# Side-chain swaps in an antibody Fv against a DUF2188 protein

The target is a DUF2188 domain-containing protein from Comamonadaceae.

Target sequence: MITKPSWTQETLEQTPWAKEFKKEAPVSYATAIRYALEDRLEVIIEHTTETGEPQWVVRVLDDPSFWMDAVPTKAAAVQLSREMGWKIV

Starting Fv, numbered sequentially along each chain: VH: QVQLQQSGPRLVRPSQTLSLTCAISGDSSSSSIYLLSWIRQSPSRGLEWLGRTLWYDPSSNKYAVSVESRITVNPDTSRNQFTLQLNSVTPEDTALYYCARIDVDTDSPKYFDYWGQGTLVTVSS VL: QSALTQPASVSGSPGQSITISCTGTSSDVGLTDSVHWYQQHPDKAPKVLLYEVSKRPSGVSSRFSGSKSGNTASLTISGLQAEDQADYHCQSYSPRAGYVFGGGTKLTVL

In silico complex, binder last:
């Protein structure tokens, strides 16, 4: 059993994921933080070429237009989701 | 072609439990990540999402705050159906109840793509 | 009360264009592309018309188009026809509110 992190907004904002998100997508940052603070955010990991490069996106299950991250490999997407405590569906 | 067919009671007294069933037929997808929802419609409130379950993972439920203390949505994959239970109903629960689904597979639409025909539920003494 | 605001009714004559608005907040409209439109004829279940703001499912006429600016999504119906007389609902998702619908707009074709 994997123990999920107990995030506060302060501890979450110090993660490498949050810092990079804020730098790259500052307008959406508050929304991303609200999603990441959910007790068990559910995500789907999906391959896409719509960004011009092959990527693996971590999409919010119920809001699939919202990407928590996009990374080069499926393994990296899975690892990020597990480290952040997001349930992969 | 996928079809959602509804059955259930039409007249319920206040304080009783509303139970509705939605049967799913014609599913052609072999890779099936479905969000299965109950949505109701009334003249005063319009369309109102109540809750959803994830097909094949009944531990993954989400409910609207307005009903979360009274609602349960359960898949029954052995019968190709899912159910709504809404406890302690009042006249404010009178509505046309729909079941609907979202197919969240990578190659599928991400909206409510199939709806049941609706079941009119009246709550009165 | 609906989380998303739509006009209660709109009307137009055959051949004209009409636009239906759907206004929410940044979290439920402005910052998400998960905004969808449904058409509902009397005594029928809703049927998806547009998804992700502007995308049309197979079989939906190009007379239906969608856009978003700020916290308002818009559905435009050009070349209005009698069969377009129906209720139109917008729908989005936001963190904490969940799946949310507009109050619906009754379109009358004169």
């Amino acid at each position: 059993m994997i123990t999920k992190p107990s995030w506060t907004q302060e501890t979450l904002e110090q993660t490498p994921w949050a810092k990079e998100f804020k730098k790259e997508a500052p307008v959406s940052y508050a929304t991303a933080i609200r999603y990441a603070l959910e007790d068990r955010l559910e995500v789907i990991i999906e391959h896409t070429t719509e960004t011009g490069e092959p990527q693996w996106v971590v999409r919010v299950l119920d809001d699939p237009s919202f990407w928590m991250d996009a990374v080069p490999t499926k393994a990296a997407a899975v690892q990020l989701s597990r480290e952040m405590g997001w349930k992969i569906v | 072609q996928v079809q959602l067919q509804q059955s259930g009671p039409r007249l319920v007294r206040p304080s009783q439990t509303l139970s509705l069933t939605c049967a799913i037929s014609g599913d052609s997808s072999s890779s099936s990540i479905y969000l299965l929802s109950w949505i109701r419609q009334s003249p005063s409130r319009g369309l109102e999402w109540l809750g959803r379950t994830l097909w094949y993972d009944p531990s993954s439920n989400k409910y609207a705050v307005s009903v979360e203390s009274r609602i349960t949505v359960n898949p029954d994959t052995s019968r190709n159906q899912f159910t709504l239970q809404l406890n302690s109903v009042t006249p404010e629960d009178t509505a046309l109840y729909y079941c609907a689904r979202i197919d969240v597979d990578t190659d599928s639409p991400k909206y409510f793509d199939y709806w049941g025909q609706g079941t009119l539920v009246t709550v009165s003494s | 009360q609906s989380a998303l605001t739509q006009p209660a009714s709109v009307s137009g004559s055959p051949g004209q264009s009409i636009t239906i608005s759907c206004t929410g907040t940044s979290s439920d409209v402005g910052l998400t592309d998960s905004v969808h439109w449904y058409q509902q004829h009397p005594d029928k279940a809703p049927k998806v018309l547009l998804y992700e703001v502007s995308k049309r499912p197979s079989g939906v006429s190009s007379r239906f188009s969608g856009s978003k600016s700020g916290n308002t999504a818009s559905l435009t119906i050009s070349g209005l026809q009698a069969e377009d007389q129906a209720d139109y609902h917008c729908q989005s998702y936001s963190p904490r509110a969940g799946y949310v619908f507009g109050g619906g707009t009754k379109l009358t074709v004169l």

None of these binders has been made or assayed, and all structures and binding effects are predictions.

## Round 1. Light-chain Ser27Arg + Ser94Tyr

In the light-chain Ser27Arg + Ser94Tyr variant, the predicted interaction with the target is greatly weakened. Ser27 only grazes target Arg34, and Ser94 has no stable contact. An arginine might repel Arg34, but the variant cannot be placed reliably on the target, and neither swap can be singled out. The starting design remains the running best.

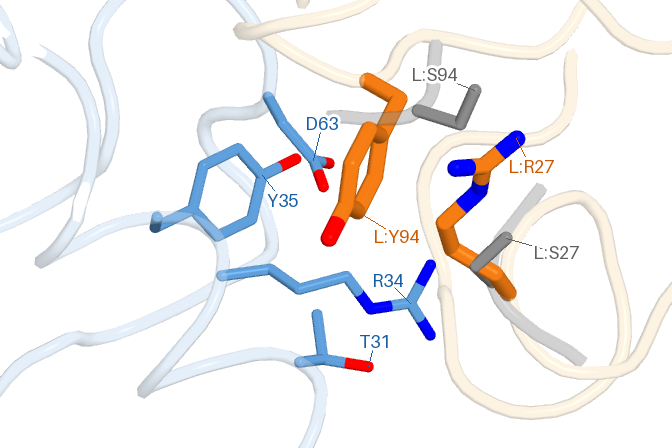
Light-chain Ser27Arg + Ser94Tyr is overlaid on the earlier pose, with old side chains gray, new ones orange, and target Thr31, Arg34, Tyr35 and Asp63 blue. Throughout, dashed lines are the polar contacts of just the one model drawn; the text counts only contacts that most of the models share.

## Round 2. Light-chain Leu31Arg + Tyr93Glu

The light-chain Leu31Arg + Tyr93Glu variant loses much of its predicted affinity and is discarded. Leu31 originally rests against target Val27, and Tyr93 against target Tyr35, Asp62 and Asp63. No dependable binding mode emerges afterwards. A glutamate beside two aspartates is plausibly repelled, although the loss of the hydrophobic leucine could also contribute.

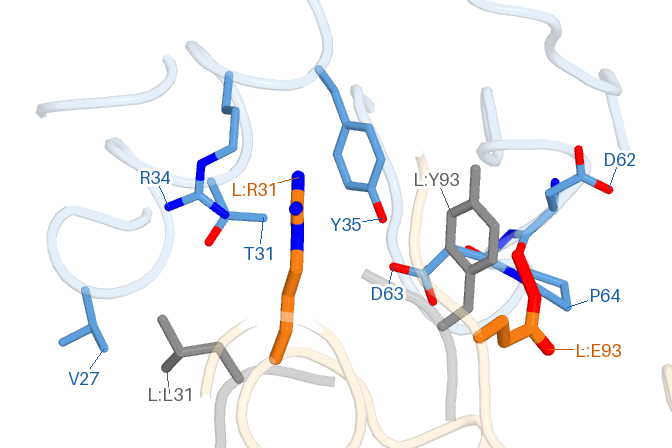
Light-chain Leu31Arg + Tyr93Glu is shown with target Val27, Tyr35, Asp62 and Asp63.

## Round 3. Light-chain Ser34Trp

Light-chain Ser34Trp seems to diminish computed affinity sharply and is not kept. Ser34 hydrogen-bonds to target Asp63 and Ser65, with a backbone hydrogen bond to Ser65 as well. The variant's placement is uncertain, but tryptophan lacks the hydroxyl and is probably too large for this polar site.

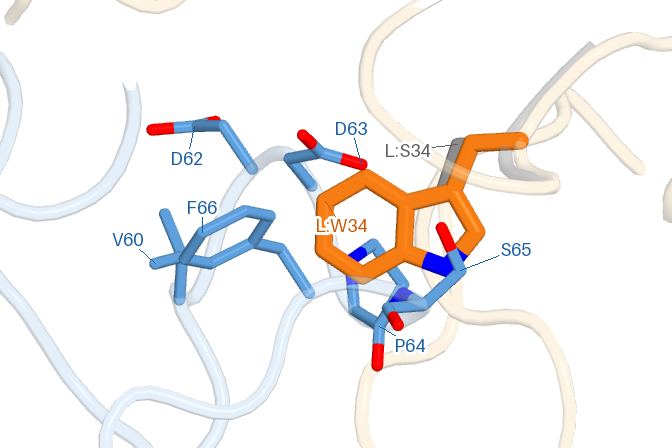
Light-chain Ser34Trp is superimposed on the earlier pose beside target Asp63, Pro64 and Ser65.

## Round 4. Heavy-chain Lys110Ile

The swap is heavy-chain Lys110Ile, and the predicted outcome for binding is a steep decline. Lys110 lies against target Pro64, whereas the isoleucine variant finds no convincing position. That contact alone does not explain the loss, which may reflect a need for lysine's charge or flexibility. Lysine stays.

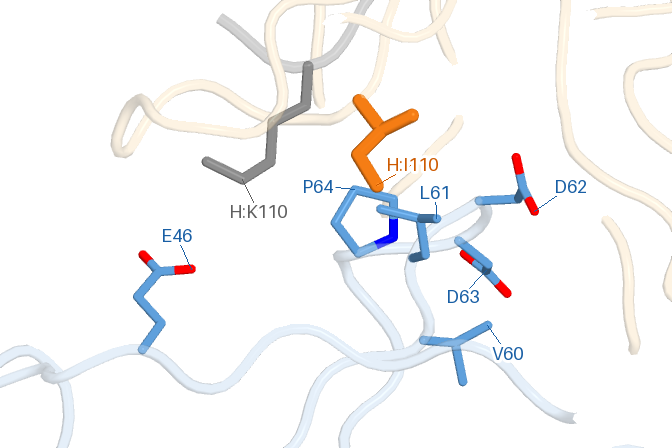
Heavy-chain Lys110Ile is overlaid on the earlier pose near target Glu46, Leu61 and Pro64.

## Round 5. Light-chain Tyr93Trp + Pro95Arg

With light-chain Tyr93Trp + Pro95Arg, the modelled interaction is much weaker, and the pair is dropped. Both original residues touch target Tyr35, and Tyr93 also meets target Asp62 and Asp63. The new contacts cannot be assigned with confidence. Extra bulk or the loss of proline's rigidity could disturb CDR-L3, but the effects are inseparable here.

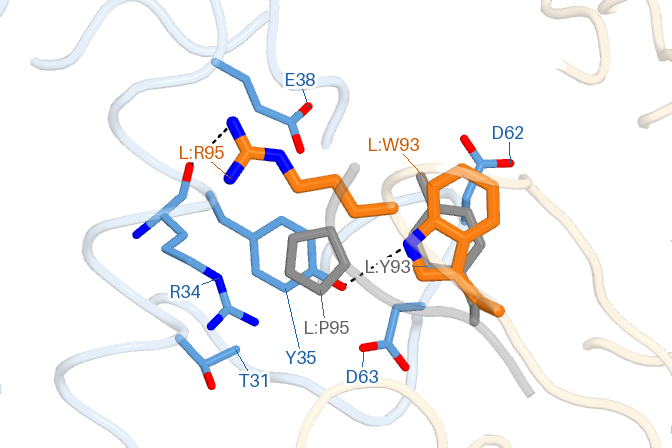
Light-chain Tyr93Trp + Pro95Arg appears with target Arg34, Tyr35, Glu38, Asp62 and Asp63.

## Round 6. Light-chain Tyr93Phe

The light-chain Tyr93Phe variant suffers a large loss of predicted affinity, so tyrosine is retained. Its packing against target Tyr35, Asp62 and Asp63 gives way to a poorly defined complex. Only the hydroxyl is removed, which suggests that this group matters beside the aspartates, although no hydrogen bond from it is identified.

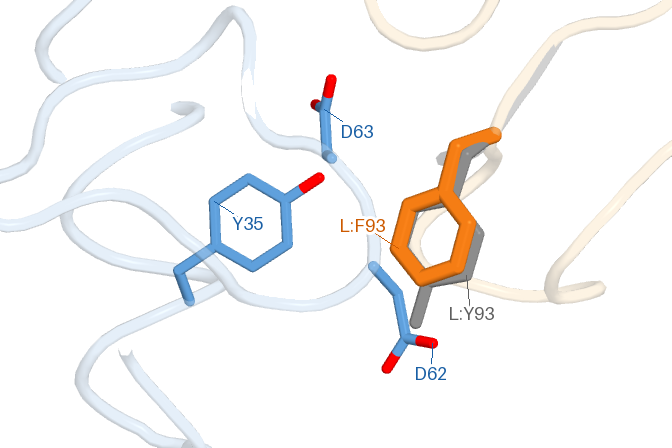
Light-chain Tyr93Phe is superimposed on the earlier pose with target Tyr35, Asp62 and Asp63.

## Round 7. Light-chain Leu31Phe

Light-chain Leu31Phe is predicted to enhance affinity, and the variant becomes the running best. Where leucine touches target Val27, phenylalanine lies against the target's helical Thr31, Arg34 and Tyr35 and forms a backbone hydrogen bond to Thr31. Light-chain Glu52 also gains contact with target Ser65. The broad, flat ring probably covers the helix surface better than a branched aliphatic chain does.

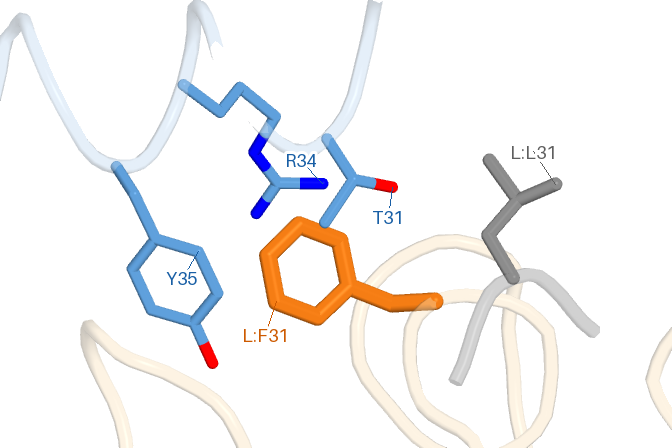
Light-chain Leu31Phe is shown with target Thr31, Arg34 and Tyr35, the old binder overlaid on the new pose.

## Round 8. Light-chain Pro95Lys

The binder receives light-chain Pro95Lys, and the computed outcome is a decline in binding. In the running best, Pro95 contacts target Tyr35 and Glu38. Lysine keeps the Glu38 contact and hydrogen-bonds to the backbone of target Arg34, but leaves Tyr35. The new bond apparently fails to repay the lost packing or loop rigidity, and proline stays.

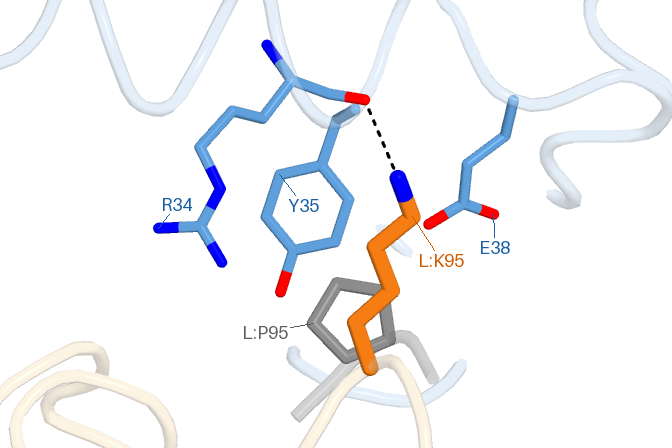
Light-chain Pro95Lys is drawn beside target Arg34, Tyr35 and Glu38.

## Round 9. Heavy-chain Ile33Leu + light-chain Tyr99Arg

In the heavy-chain Ile33Leu + light-chain Tyr99Arg variant, the predicted interaction is strengthened, and both swaps carry forward. Heavy-chain Ile33 brushes target Ile44 and Leu61, while leucine brushes only Ile44. Light-chain Tyr99 touches and hydrogen-bonds to target Asp62, whereas arginine forms a salt bridge with it and a hydrogen bond to its backbone. Charge pairing is a plausible explanation, but the gain can be credited only to the pair.

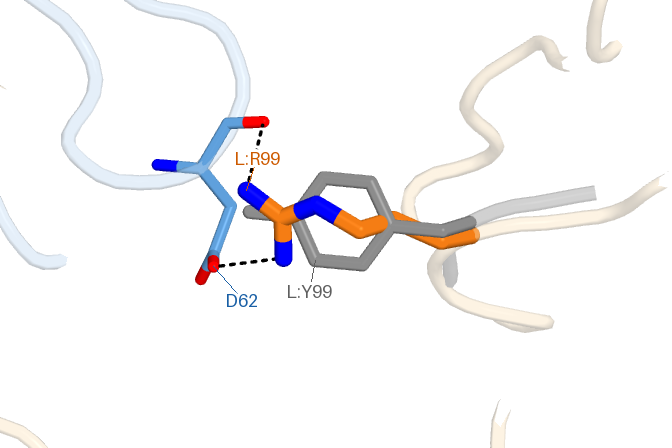
Light-chain Tyr99Arg is shown with target Asp62.

## Round 10. Heavy-chain Arg52Gly + Asp57Lys

The heavy-chain Arg52Gly + Asp57Lys variant loses a great deal of computed affinity and is rejected. Arg52 forms salt bridges with target Glu42 and Asp62, while Asp57 at this stage only skims target Lys87 and Val89. The variant has no reliable bound arrangement. Glycine cannot supply those bridges, and lysine may repel Lys87, so either swap could be responsible.

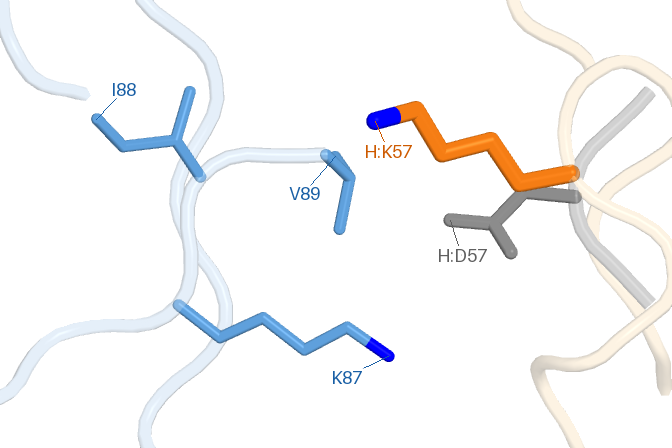
Heavy-chain Asp57Lys is overlaid on the earlier pose near target Lys87, Ile88 and Val89.

## Round 11. Light-chain Val29Ile

Light-chain Val29Ile seems to diminish modelled affinity, and valine is kept. Neither residue makes a lasting contact with the target, so the contacts do not explain the result. An indirect effect on the shape of CDR-L1 is possible.

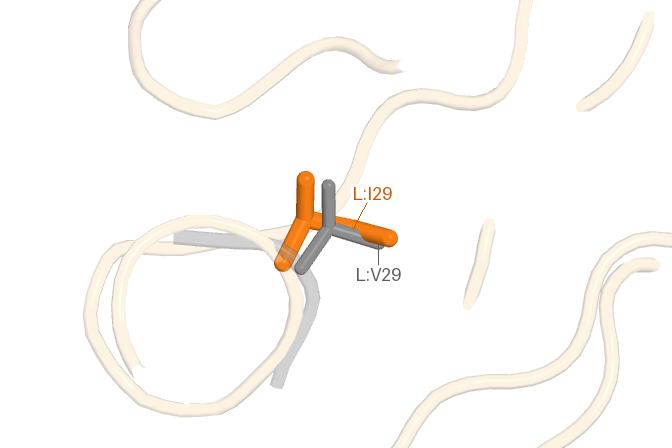
Light-chain Val29Ile is shown with no target residue near enough to draw.

## Round 12. Light-chain Phe31Gly

The swap is light-chain Phe31Gly, and binding is expected to decline. Phenylalanine's packing on target Thr31, Arg34 and Tyr35 and its backbone hydrogen bond give way to glancing contacts with target Thr31 and Phe66. Light-chain Arg99 also loses its salt bridge to target Asp62. This supports the inference that the ring helps seat the binder, and Phe31 stays.

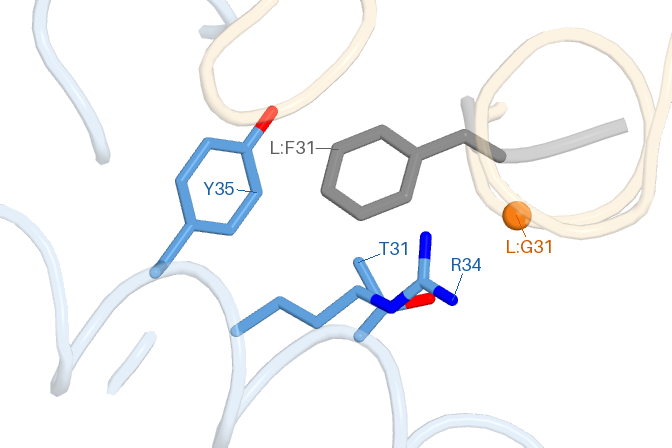
Light-chain Phe31Gly appears with target Thr31, Arg34 and Tyr35.

## Round 13. Light-chain Arg99Ala

In the light-chain Arg99Ala variant, the computed interaction is weakened, so arginine is retained. Alanine loses both the salt bridge to target Asp62 and the hydrogen bond to its backbone, with no stable contact in their place. Reaching Asp62 therefore appears useful, though this comparison does not establish that arginine outperforms the original tyrosine.

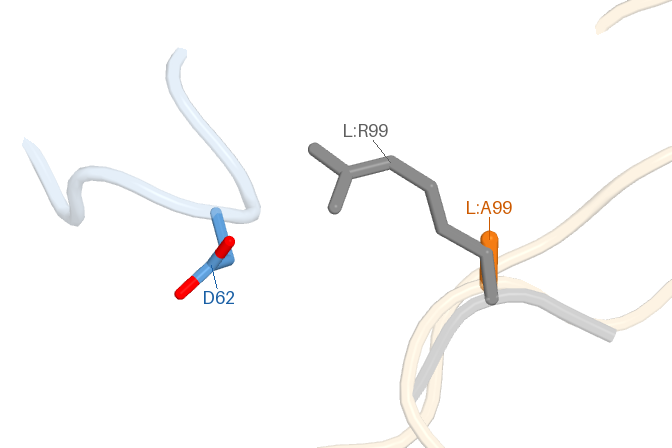
Light-chain Arg99Ala is drawn with target Asp62.

## Round 14. Heavy-chain Asp105Ser

The heavy-chain Asp105Ser variant gains predicted affinity and becomes the running best. Asp105 holds a negative charge close to target Glu46, which the neutral serine only grazes, so relief of repulsion is the likely cause.

Elsewhere, heavy-chain Lys110 gains a salt bridge to Glu46, and light-chain Thr32 and Ser34 gain hydrogen bonds to target Ser65, the latter a backbone bond. In exchange, heavy-chain Val104 loses its packing against target Ile44, and light-chain Arg99 its hydrogen bond to the backbone of target Asp62.

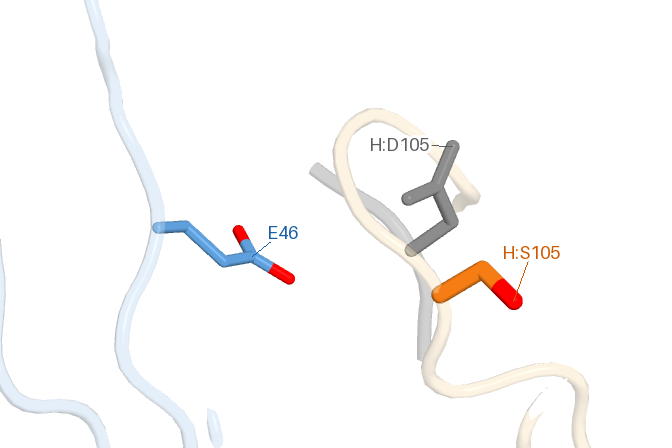
Heavy-chain Asp105Ser is shown beside target Glu46.

## Round 15. Heavy-chain Ser105His

Heavy-chain Ser105His is predicted to diminish affinity, and serine stays. Both residues make only marginal contact with target Glu46, but the variant loses a salt bridge between light-chain Glu52 and target Arg59. The local contacts do not account for this. Since histidine also lacks a negative charge, small size may be part of serine's advantage.

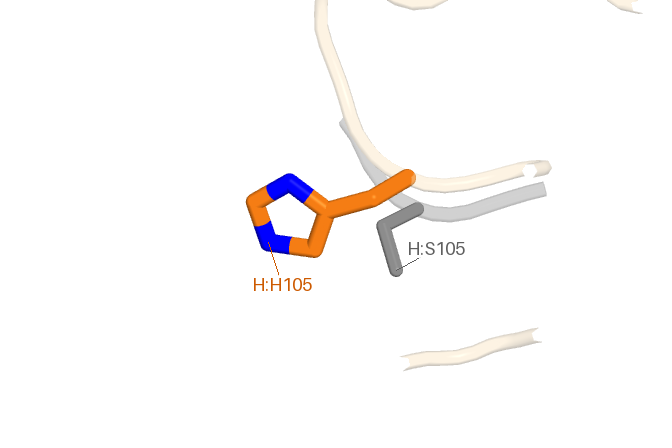
Heavy-chain Ser105His is shown with no target residue within drawing distance.

## The resulting design and what the target favors

The best design overall comes from round 14 and carries heavy-chain Ile33Leu + Asp105Ser and light-chain Leu31Phe + Tyr99Arg. It is predicted to bind far better than the starting Fv, with a confidently modelled interface.

Final sequence: VH: QVQLQQSGPRLVRPSQTLSLTCAISGDSSSSSLYLLSWIRQSPSRGLEWLGRTLWYDPSSNKYAVSVESRITVNPDTSRNQFTLQLNSVTPEDTALYYCARIDVSTDSPKYFDYWGQGTLVTVSS VL: QSALTQPASVSGSPGQSITISCTGTSSDVGFTDSVHWYQQHPDKAPKVLLYEVSKRPSGVSSRFSGSKSGNTASLTISGLQAEDQADYHCQSYSPRAGRVFGGGTKLTVL

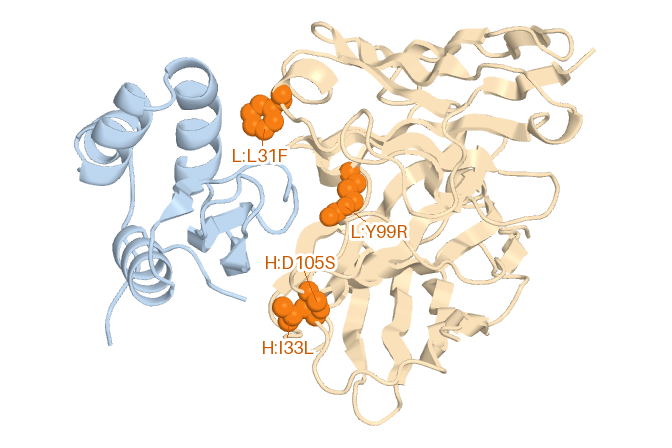
The final complex is shown with the target pale blue, the binder pale orange, and side chains that differ from the start as orange spheres.

The predictions favor positive charge around target Asp62, supplied by heavy-chain Arg52 and Lys62 and light-chain Arg99, with Arg52 also bridging to target Glu42. Near target Glu46, they favor lysine at heavy-chain 110 and a small, neutral residue at heavy-chain 105. Target Asp63 and Ser65 are served by the small hydrogen-bonding residues light-chain Thr32 and Ser34. Along the target helix bearing Tyr35, the preferred light-chain residues are an aromatic Phe31, Pro95, and Tyr93 complete with its hydroxyl.

Other modelled contacts are not tested individually. Heavy-chain Leu35 and Val104 cover target Leu61, and heavy-chain Leu54 covers target Val89. Salt bridges join heavy-chain Asp57 to target Lys87 and light-chain Glu52 to target Arg59.

The predictions argue against acidic side chains facing the target's carboxylates, added bulk at light-chain 34 or heavy-chain 105, and truncation of light-chain 31 or 99. Even conservative swaps, such as light-chain Tyr93Phe and Val29Ile, can cost predicted affinity.